The target is the dinitrogenase iron-molybdenum cofactor biosynthesis domain-containing protein, a bacterial protein.

Target sequence: MRFAVPITDGKVSTHFGHCSHFALFDVDEATKAIVGREVIPSPGHQPGFLPAWLAEEGVSVVIASGMGSRARAIFNENHIEVVIGALGDDPEKVVLDYMKGELTTGDNICDH

Starting binder sequence: SRRIRELRRDMLELLRNPNRESFAEEKRRNFMRYWQLKQEMERREGSGASERDRREMRELDRLMERLREMRMRFRREAQQ

Structure prediction before any mutation:
Amino acid sequence: MRFAVPITDGKVSTHFGHCSHFALFDVDEATKAIVGREVIPSPGHQPGFLPAWLAEEGVSVVIASGMGSRARAIFNENHIEVVIGALGDDPEKVVLDYMKGELTTGDNICDH
Amino acid sequence: SRRIRELRRDMLELLRNPNRESFAEEKRRNFMRYWQLKQEMERREGSGASERDRREMRELDRLMERLREMRMRFRREAQQ
Repeated sequence: MRFAVPITDGKVSTHFGHCSHFALFDVDEATKAIVGREVIPSPGHQPGFLPAWLAEEGVSVVIASGMGSRARAIFNENHIEVVIGALGDDPEKVVLDYMKGELTTGDNICDH
Repeated sequence: SRRIRELRRDMLELLRNPNRESFAEEKRRNFMRYWQLKQEMERREGSGASERDRREMRELDRLMERLREMRMRFRREAQQ
């Protein structure tokens, strides 16, 4: 299972659509362990492109601090689960906490 | 169109001469161009897209699938 976390300066980005990079993690579902890591540049902001592009990368889950409802709908159309309101700054820790059922989430900061 | 033929050529070259270290990035660049062309074709659907353009896009669809298959093979091999 493959996760994407939007990052800027190595930290979880507050702005999904304007992050500089995505941190990608391959996780073994049985062991809950990260078995692969990759950081890729964001291709920039274009309506509908980021969900298709992440789906092309094999991403099945996005974990972000905030995302608008329109973007969430497009991710779901591409069979990508979206986890909103992540509070941590470390993208790897956020993924591991999610896998353990320990991820703390707050309000969606982009829900306006 | 010229952009479709150029992308087709670039996809075929990548399939013929893959570099395991750069393949993922090269595929990402080709996918971005492919997606943009598909969006442009969909905007023109029913008003201006020729049968030749539609046929050429279907060729790109097939090449994109071959690139996906090659990427999966490289990922599996890297995990061994």

Every structure and every effect described here was computed by a model; none has been tested in an experiment.

## Round 1: Lys27 and Arg28

The first changes were lysine 27 to isoleucine and arginine 28 to lysine, both on the binder's helix 2. Lys27 had formed a salt bridge with the target's Glu56, while Arg28 bridged Glu38 and Glu57 and lay against Ile40. Following this pair of changes, the complex showed strongly impaired binding in the prediction, so the starting design stayed the working design. The model could not place either new side chain reliably, so the contacts don't explain the loss. Isoleucine, at least, cannot offer a charge to Glu56.

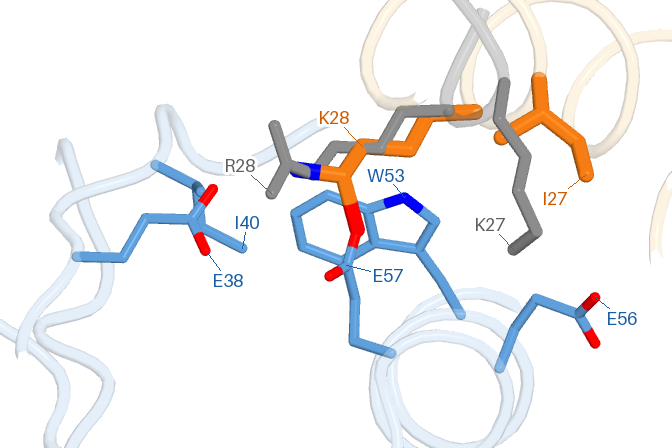
Close-up of lysine 27 to isoleucine and arginine 28 to lysine, with the old side chains gray, the new ones orange, and target residues including Glu38, Glu56 and Glu57 blue. Each close-up shows one of several predicted models, with close polar atoms joined by dashes; the text follows the consensus of the predictions, so the two can differ.

## Round 2: Arg28 and Gln79

Next came arginine 28 to glutamine, together with glutamine 79 to arginine on helix 3. Arg28 still held its salt bridges to Glu38 and Glu57; Gln79 had no steady contact. The double variant was predicted to gain affinity, and both changes were carried forward. Gln28 settled against Pro43 and Trp53, Arg79 reached Val35 and Gly36, and Lys27 and the binder's Arg71 each picked up a salt bridge with Glu57. Those new bridges may have made up for the charge lost at 28, though the round can't say which change mattered more.

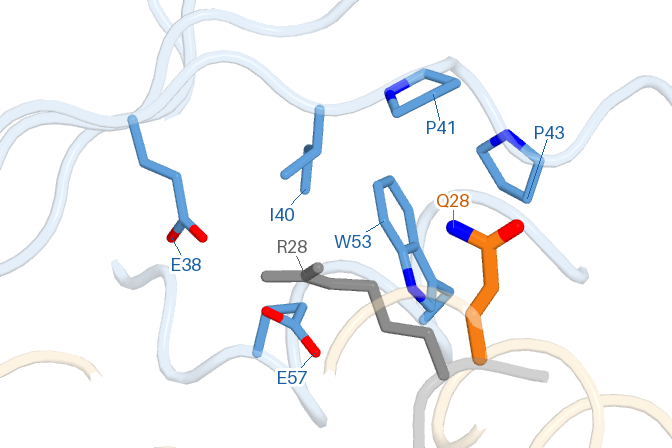
Close-up of arginine 28 to glutamine, with target residues including Glu38, Pro43, Trp53 and Glu57.

## Round 3: Ser22 and Met72

The binder was then changed by serine 22 to threonine, in a loop, and methionine 72 to glutamate, on helix 3. Ser22 had no steady contact, and Met72 made only slight contact with the target's Arg2. What followed for predicted binding was enhancement, and both changes joined the working design. Thr22 still touched nothing steadily, but Glu72 formed a salt bridge with Arg2. Opposite charges probably suit that spot, where Arg2 had faced mostly positive binder residues. Arg75 also exchanged its salt bridge with Asp26 for one with Glu57.

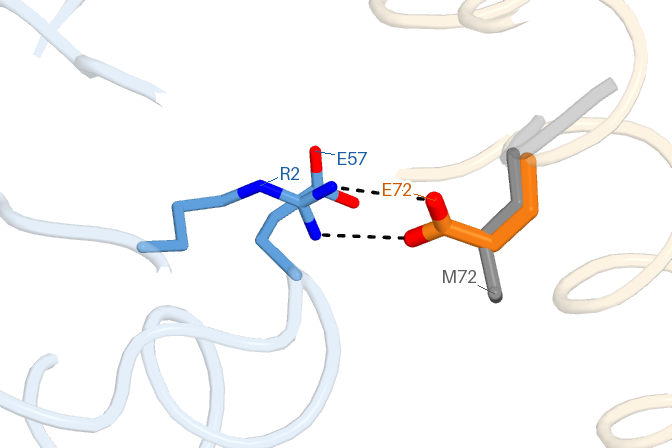
Close-up of methionine 72 to glutamate, with target residues Arg2 and Glu57.

## Round 4: Gln28 and Arg75

Scored next: glutamine 28 to isoleucine with arginine 75 to glutamate. Gln28 touched Pro43 and Trp53. Arg75, on helix 3, bridged Glu38 and Glu57 and hydrogen-bonded to the backbone of Glu57, despite sitting near the like-charged Arg2. Verdict from the model: a large loss, and the working design stood. Ile28 kept only Trp53, and Glu75 now sat close to Glu38, with like charges likely repelling. The salt bridges of Lys27 with Glu57 and of Glu72 with Arg2 disappeared too.

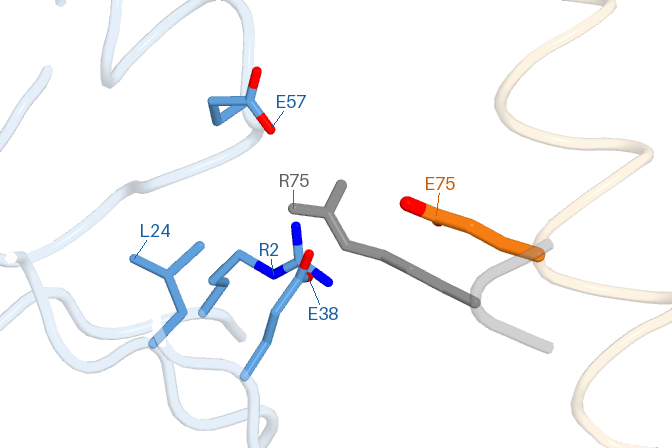
Close-up of arginine 75 to glutamate, with target residues Arg2, Leu24, Glu38 and Glu57.

## Round 5: Lys27 and Gln28

Lysine 27 to phenylalanine plus glutamine 28 to methionine put two nonpolar side chains on helix 2. Lys27 had been bridging Glu56 and Glu57, with Gln28 against Pro43 and Trp53. The pair is worth a look, because it was predicted to impair binding severely; neither change was kept. Phe27 lay against Trp53 and Glu56, and Met28 touched only Trp53. The likely cost was charge: Phe27 cannot pair with the two glutamates, and Glu72 also lost its salt bridge with Arg2.

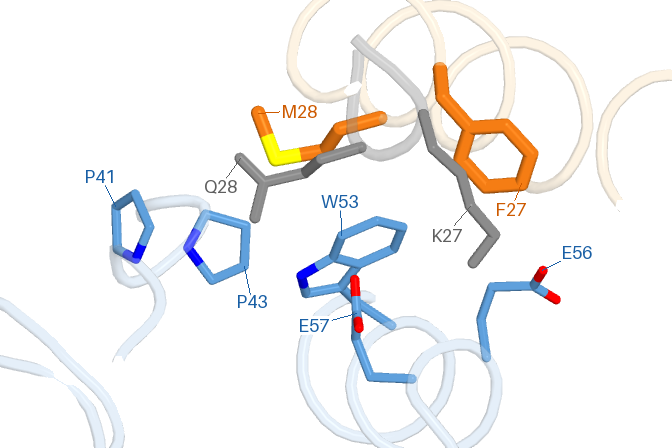
Close-up of lysine 27 to phenylalanine and glutamine 28 to methionine, with target residues including Pro43, Trp53, Glu56 and Glu57.

## Round 6: Glu72 and Arg79

Here two charged residues on helix 3 became uncharged: glutamate 72 to glutamine and arginine 79 to leucine. Glu72 had bridged Arg2, and Arg79 had bridged Asp26. Versus the working design, the double variant was probably the weaker binder, by a plain margin, and it was set aside. Gln72 had no steady contact and Leu79 rested on Gly36. Losing both opposite-charge pairs is a plausible cause, although Arg75 took up a salt bridge with Asp26 while giving up its bridge to Glu57.

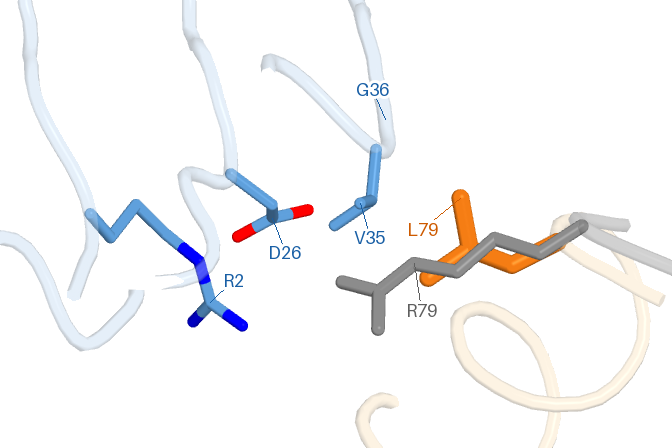
Close-up of arginine 79 to leucine, with target residues Arg2, Asp26, Val35 and Gly36.

## Round 7: Arg71 and Glu72

This round paired arginine 71 to leucine with glutamate 72 to lysine. Arg71 had bridged Glu38 and Glu57, and Glu72 had bridged Arg2. Following the two changes, the modelled complex showed much poorer binding, and the working design was unchanged. Neither new side chain held a steady contact. Leucine has no charge for the glutamates, and lysine carries the same charge as Arg2, which probably explains much of the loss. Gln28 also moved from Pro43 and Trp53 to Glu57.

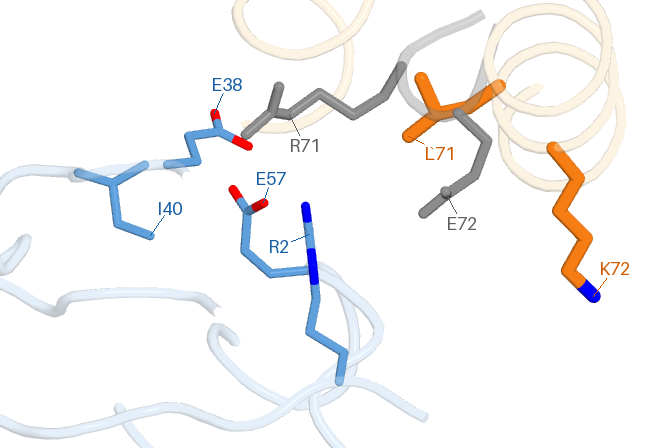
Close-up of arginine 71 to leucine and glutamate 72 to lysine, with target residues Arg2, Glu38, Ile40 and Glu57.

## Round 8: Gln28 and Arg75

Glutamine 28 to tryptophan was tried alongside arginine 75 to glutamate. Gln28 began against Pro43 and Trp53, and Arg75 held its bridges to Glu38 and Glu57. The double variant lost a great deal of affinity in the prediction, so neither change went forward. Trp28 kept both old neighbors and added Phe49. Glu75 bridged Arg2 but lay near Glu38 and Glu57, where like charges probably hurt, and Glu72 lost its own bridge to Arg2.

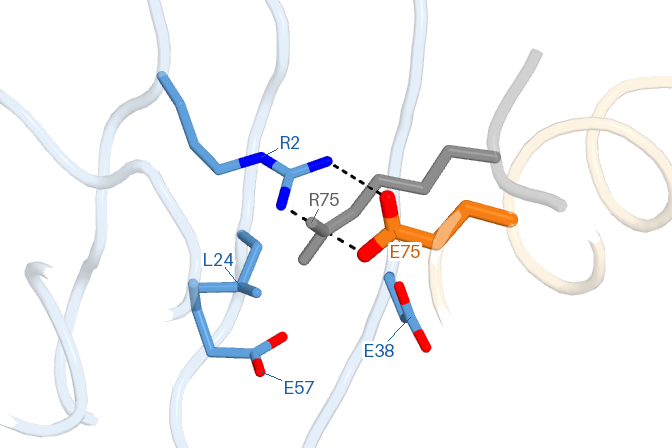
Close-up of arginine 75 to glutamate, with target residues Arg2, Leu24, Glu38 and Glu57.

## Round 9: Trp35 and Arg75

The binder was changed by tryptophan 35 to glutamine, on helix 2, and arginine 75 to serine. Trp35 had covered Gly48, Phe49 and Ala52; Arg75 was still bridging Glu38 and Glu57. What followed was a large impairment of predicted binding, and the working design held. Gln35 only grazed Ala52, and Ser75 only grazed Arg2. The pair probably gave up both a broad aromatic contact and two salt bridges, in shares this round can't separate.

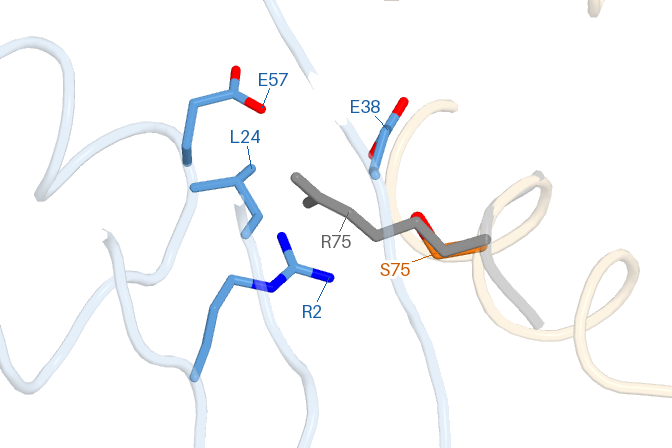
Close-up of arginine 75 to serine, with target residues Arg2, Leu24, Glu38 and Glu57.

## Round 10: Arg68 and Arg71

Scored on helix 3: arginine 68 to tryptophan and arginine 71 to lysine. Arg68 had bridged Glu56, and Arg71 had bridged both Glu38 and Glu57. Verdict: a large predicted loss, with nothing carried forward. Trp68 stayed against Glu56 and hydrogen-bonded to its backbone, while Lys71 kept Glu38 but not Glu57. Two salt bridges fewer on an acidic patch is the likeliest reason.

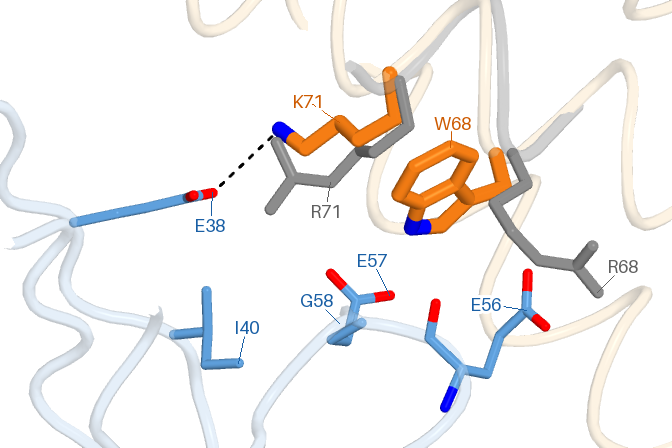
Close-up of arginine 68 to tryptophan and arginine 71 to lysine, with target residues including Glu38, Glu56 and Glu57.

## Round 11: Gln36 and Glu72

Glutamine 36 to lysine, on helix 2, came with glutamate 72 to aspartate. Gln36 had a hydrogen bond to the target's Gln46, and Glu72 bridged Arg2. The pair is worth a look, because it was predicted to impair binding, plainly rather than drastically; the working design stayed put. Lys36 scarcely met Gln46, and Asp72 had no steady contact. Aspartate keeps the charge but is shorter, which may be why it missed Arg2.

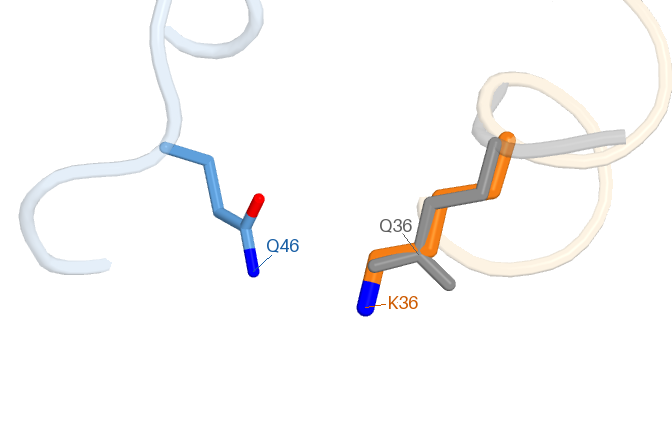
Close-up of glutamine 36 to lysine, with target residue Gln46.

## Round 12: Glu25

A single change, glutamate 25 to isoleucine, tested a helix 2 position with no steady target contact. Versus the working design, the isoleucine variant was probably the stronger binder, and it became the new working design. Ile25 lay against Pro41, a sensible match of nonpolar surfaces. Nearby, Gln28 gained a hydrogen bond to the backbone of Pro41, and Met32 reached Pro43.

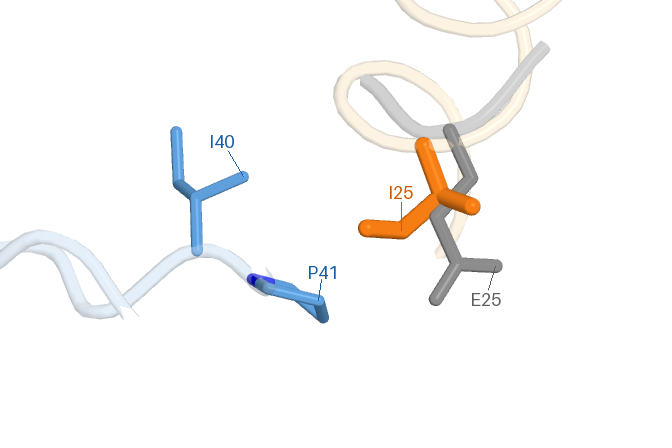
Close-up of glutamate 25 to isoleucine, with target residues Ile40 and Pro41.

## Round 13: Phe31 and Arg75

Phenylalanine 31 to tryptophan was combined with arginine 75 to glutamate. Phe31, on helix 2, touched Phe49, Ala52, Trp53 and Glu56, and Arg75 bridged Glu38 and Glu57. Following these changes, the complex showed far weaker predicted binding, and both were dropped. Trp31 kept all four of Phe31's neighbors. Glu75 bridged Arg2 but sat near both glutamates, so charge repulsion there is the more visible problem, though tryptophan isn't cleared.

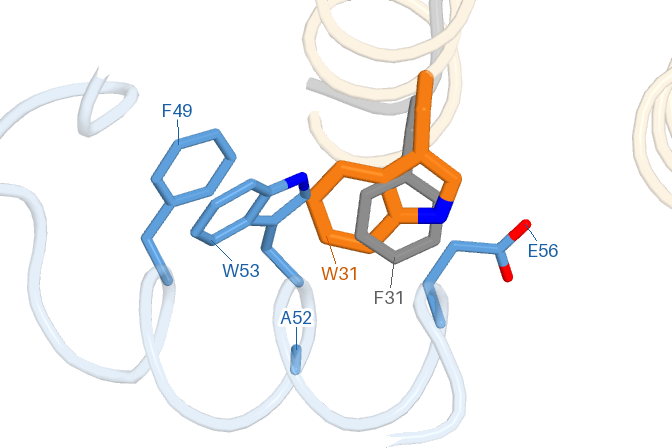
Close-up of phenylalanine 31 to tryptophan, with target residues Phe49, Ala52, Trp53 and Glu56.

## Round 14: Phe31

Phenylalanine 31 to glutamate was made alone, starting from the same four neighbors. The glutamate variant lost much of its predicted affinity, and Phe31 stayed. Glu31 still touched Phe49, Trp53 and Glu56, but it brought a negative charge close to Glu56 and into a largely nonpolar pocket, a likely double penalty. Lys27 also lost its salt bridge with Glu56.

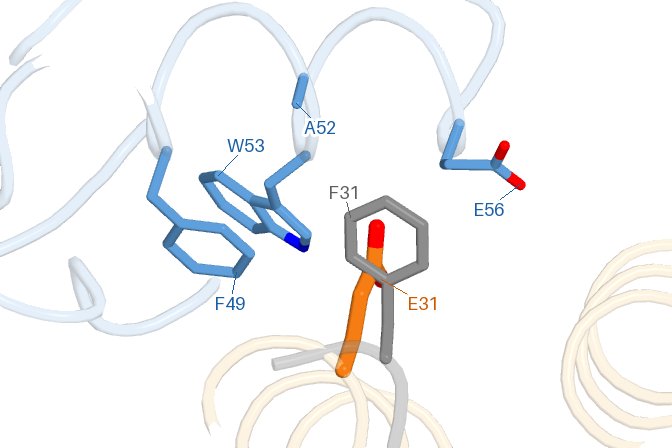
Close-up of phenylalanine 31 to glutamate, with target residues Phe49, Ala52, Trp53 and Glu56.

## Round 15: Phe31

The binder was changed by phenylalanine 31 to lysine, the opposite charge at the same site. What followed was again a large impairment in the prediction, and the working design kept Phe31. Lys31 did form a salt bridge with Glu56 and still touched Phe49, but it lost Ala52 and Trp53. One favorable charge pair apparently didn't replace the aromatic contacts.

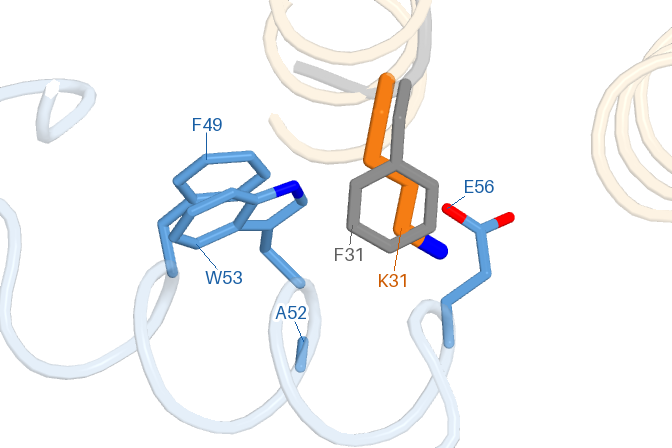
Close-up of phenylalanine 31 to lysine, with target residues Phe49, Ala52, Trp53 and Glu56.

## Round 16: Phe31

Scored: phenylalanine 31 to alanine, which trimmed the ring without adding charge. Verdict: a predicted loss, plain but smaller than with either charged residue, and Phe31 remained. Ala31 reached only Phe49, giving up Ala52, Trp53 and Glu56. The simplest reading is that a small side chain leaves too much of the pocket unfilled.

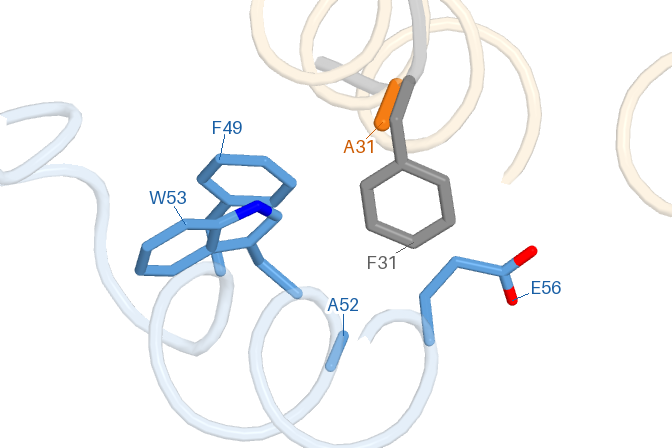
Close-up of phenylalanine 31 to alanine, with target residues Phe49, Ala52, Trp53 and Glu56.

## Round 17: Ala24 and Arg79

Alanine 24 to aspartate, on helix 2, joined arginine 79 to glutamate. Ala24 had no steady contact; Arg79 bridged Asp26 and lay against Val35. The pair is worth a look, because it was predicted to impair binding badly, and it was not kept. Asp24 and Glu79 made only marginal contacts. Glutamate cannot pair with Asp26 as arginine did, a probable part of the cost. Ile25 also lost Pro41.

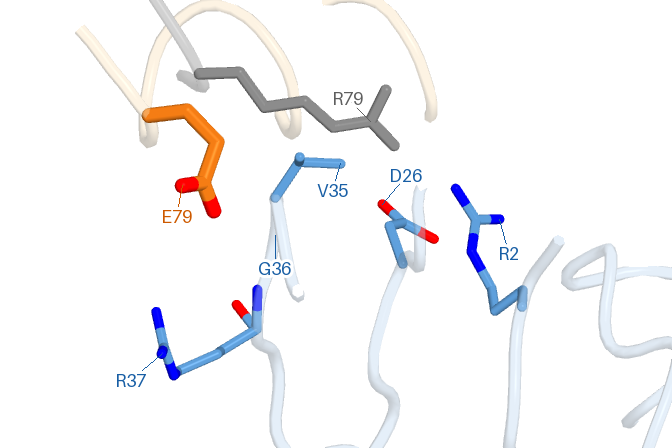
Close-up of arginine 79 to glutamate, with target residues including Arg2, Asp26 and Val35.

## Round 18: Lys27 and Glu72

Lysine 27 to arginine was paired with glutamate 72 to aspartate. Lys27 bridged Glu56 and Glu57, and Glu72 bridged Arg2. Versus the working design, the double variant was probably much the weaker binder, so both changes were rejected. Arg27 kept Lys27's contacts, but Asp72 lost Arg2, and Ile25 and Gln28 lost their contacts with Pro41. The missing Arg2 bridge may contribute, but the contacts don't fully explain so large a drop.

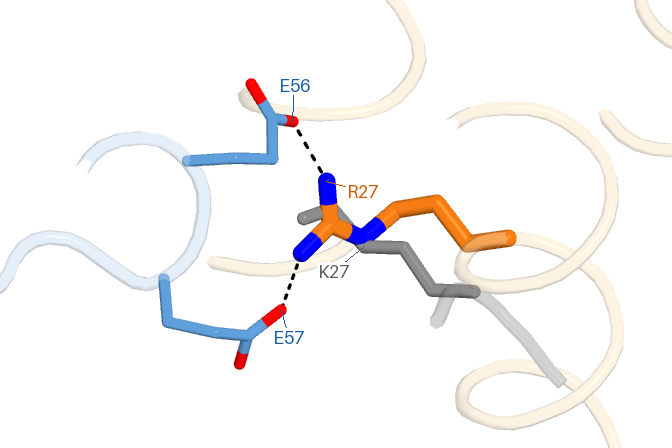
Close-up of lysine 27 to arginine, with target residues Glu56 and Glu57.

## Round 19: Lys27

Lysine 27 to tyrosine was tried alone, against the same two salt bridges. Following it, the complex showed strongly impaired predicted binding, and Lys27 was retained. Tyr27 stayed against Glu56 and made a hydrogen bond to it, but had no charge to offer either glutamate, the likely main cost. Ile25 also lost Pro41, and Met32 lost Pro43.

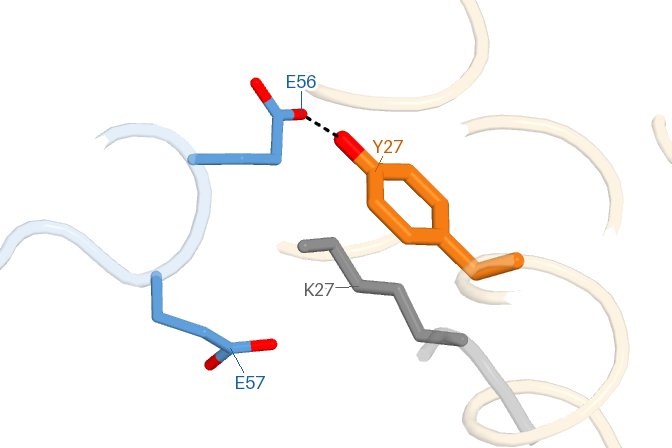
Close-up of lysine 27 to tyrosine, with target residues Glu56 and Glu57.

## What this target wants from a binder

The best design was the one reached in round 12, carrying threonine 22, isoleucine 25, glutamine 28, glutamate 72 and arginine 79. It was predicted to bind far better than the start.

Final binder sequence: SRRIRELRRDMLELLRNPNRETFAIEKQRNFMRYWQLKQEMERREGSGASERDRREMRELDRLMERLREMRERFRREARQ

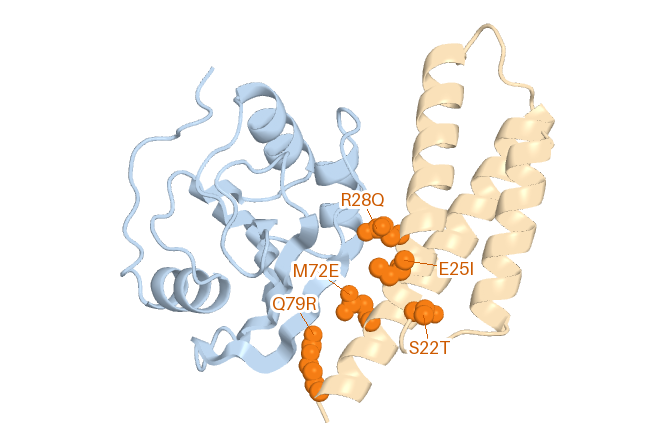
The whole final complex, with the target pale blue, the binder pale orange, and the side chains that differ from the start as orange spheres.

The predictions favor a binder with two kinds of surface. Helix 2 supplies the nonpolar one. Position 31 has the clearest evidence: phenylalanine fits among Phe49, Ala52 and Trp53, while alanine, lysine and glutamate each lost on their own. Tryptophan there was tried only beside a harmful-looking partner, so it remains open. Trp35 probably wants to stay aromatic, and isoleucine at 25 suits Pro41.

The other surface is charged. Target residues Glu38, Glu56 and Glu57 favor positive side chains at 27, 68, 71 and 75. At 27, tyrosine lost alone, and even arginine lost in company, so lysine is the safest choice. Glutamate at 75 lost in all three pairings, which makes it a poor bet, though never an isolated one. Asp26 favors arginine at 79, and Arg2 favors glutamate at 72; glutamine, lysine and aspartate at 72 all lost that salt bridge, always alongside another change.

Glutamine at 28 works well in this setting, while the nonpolar replacements were tested only in losing pairs. The main things to avoid are acids facing the glutamates, and trading the central phenylalanine for something small or charged.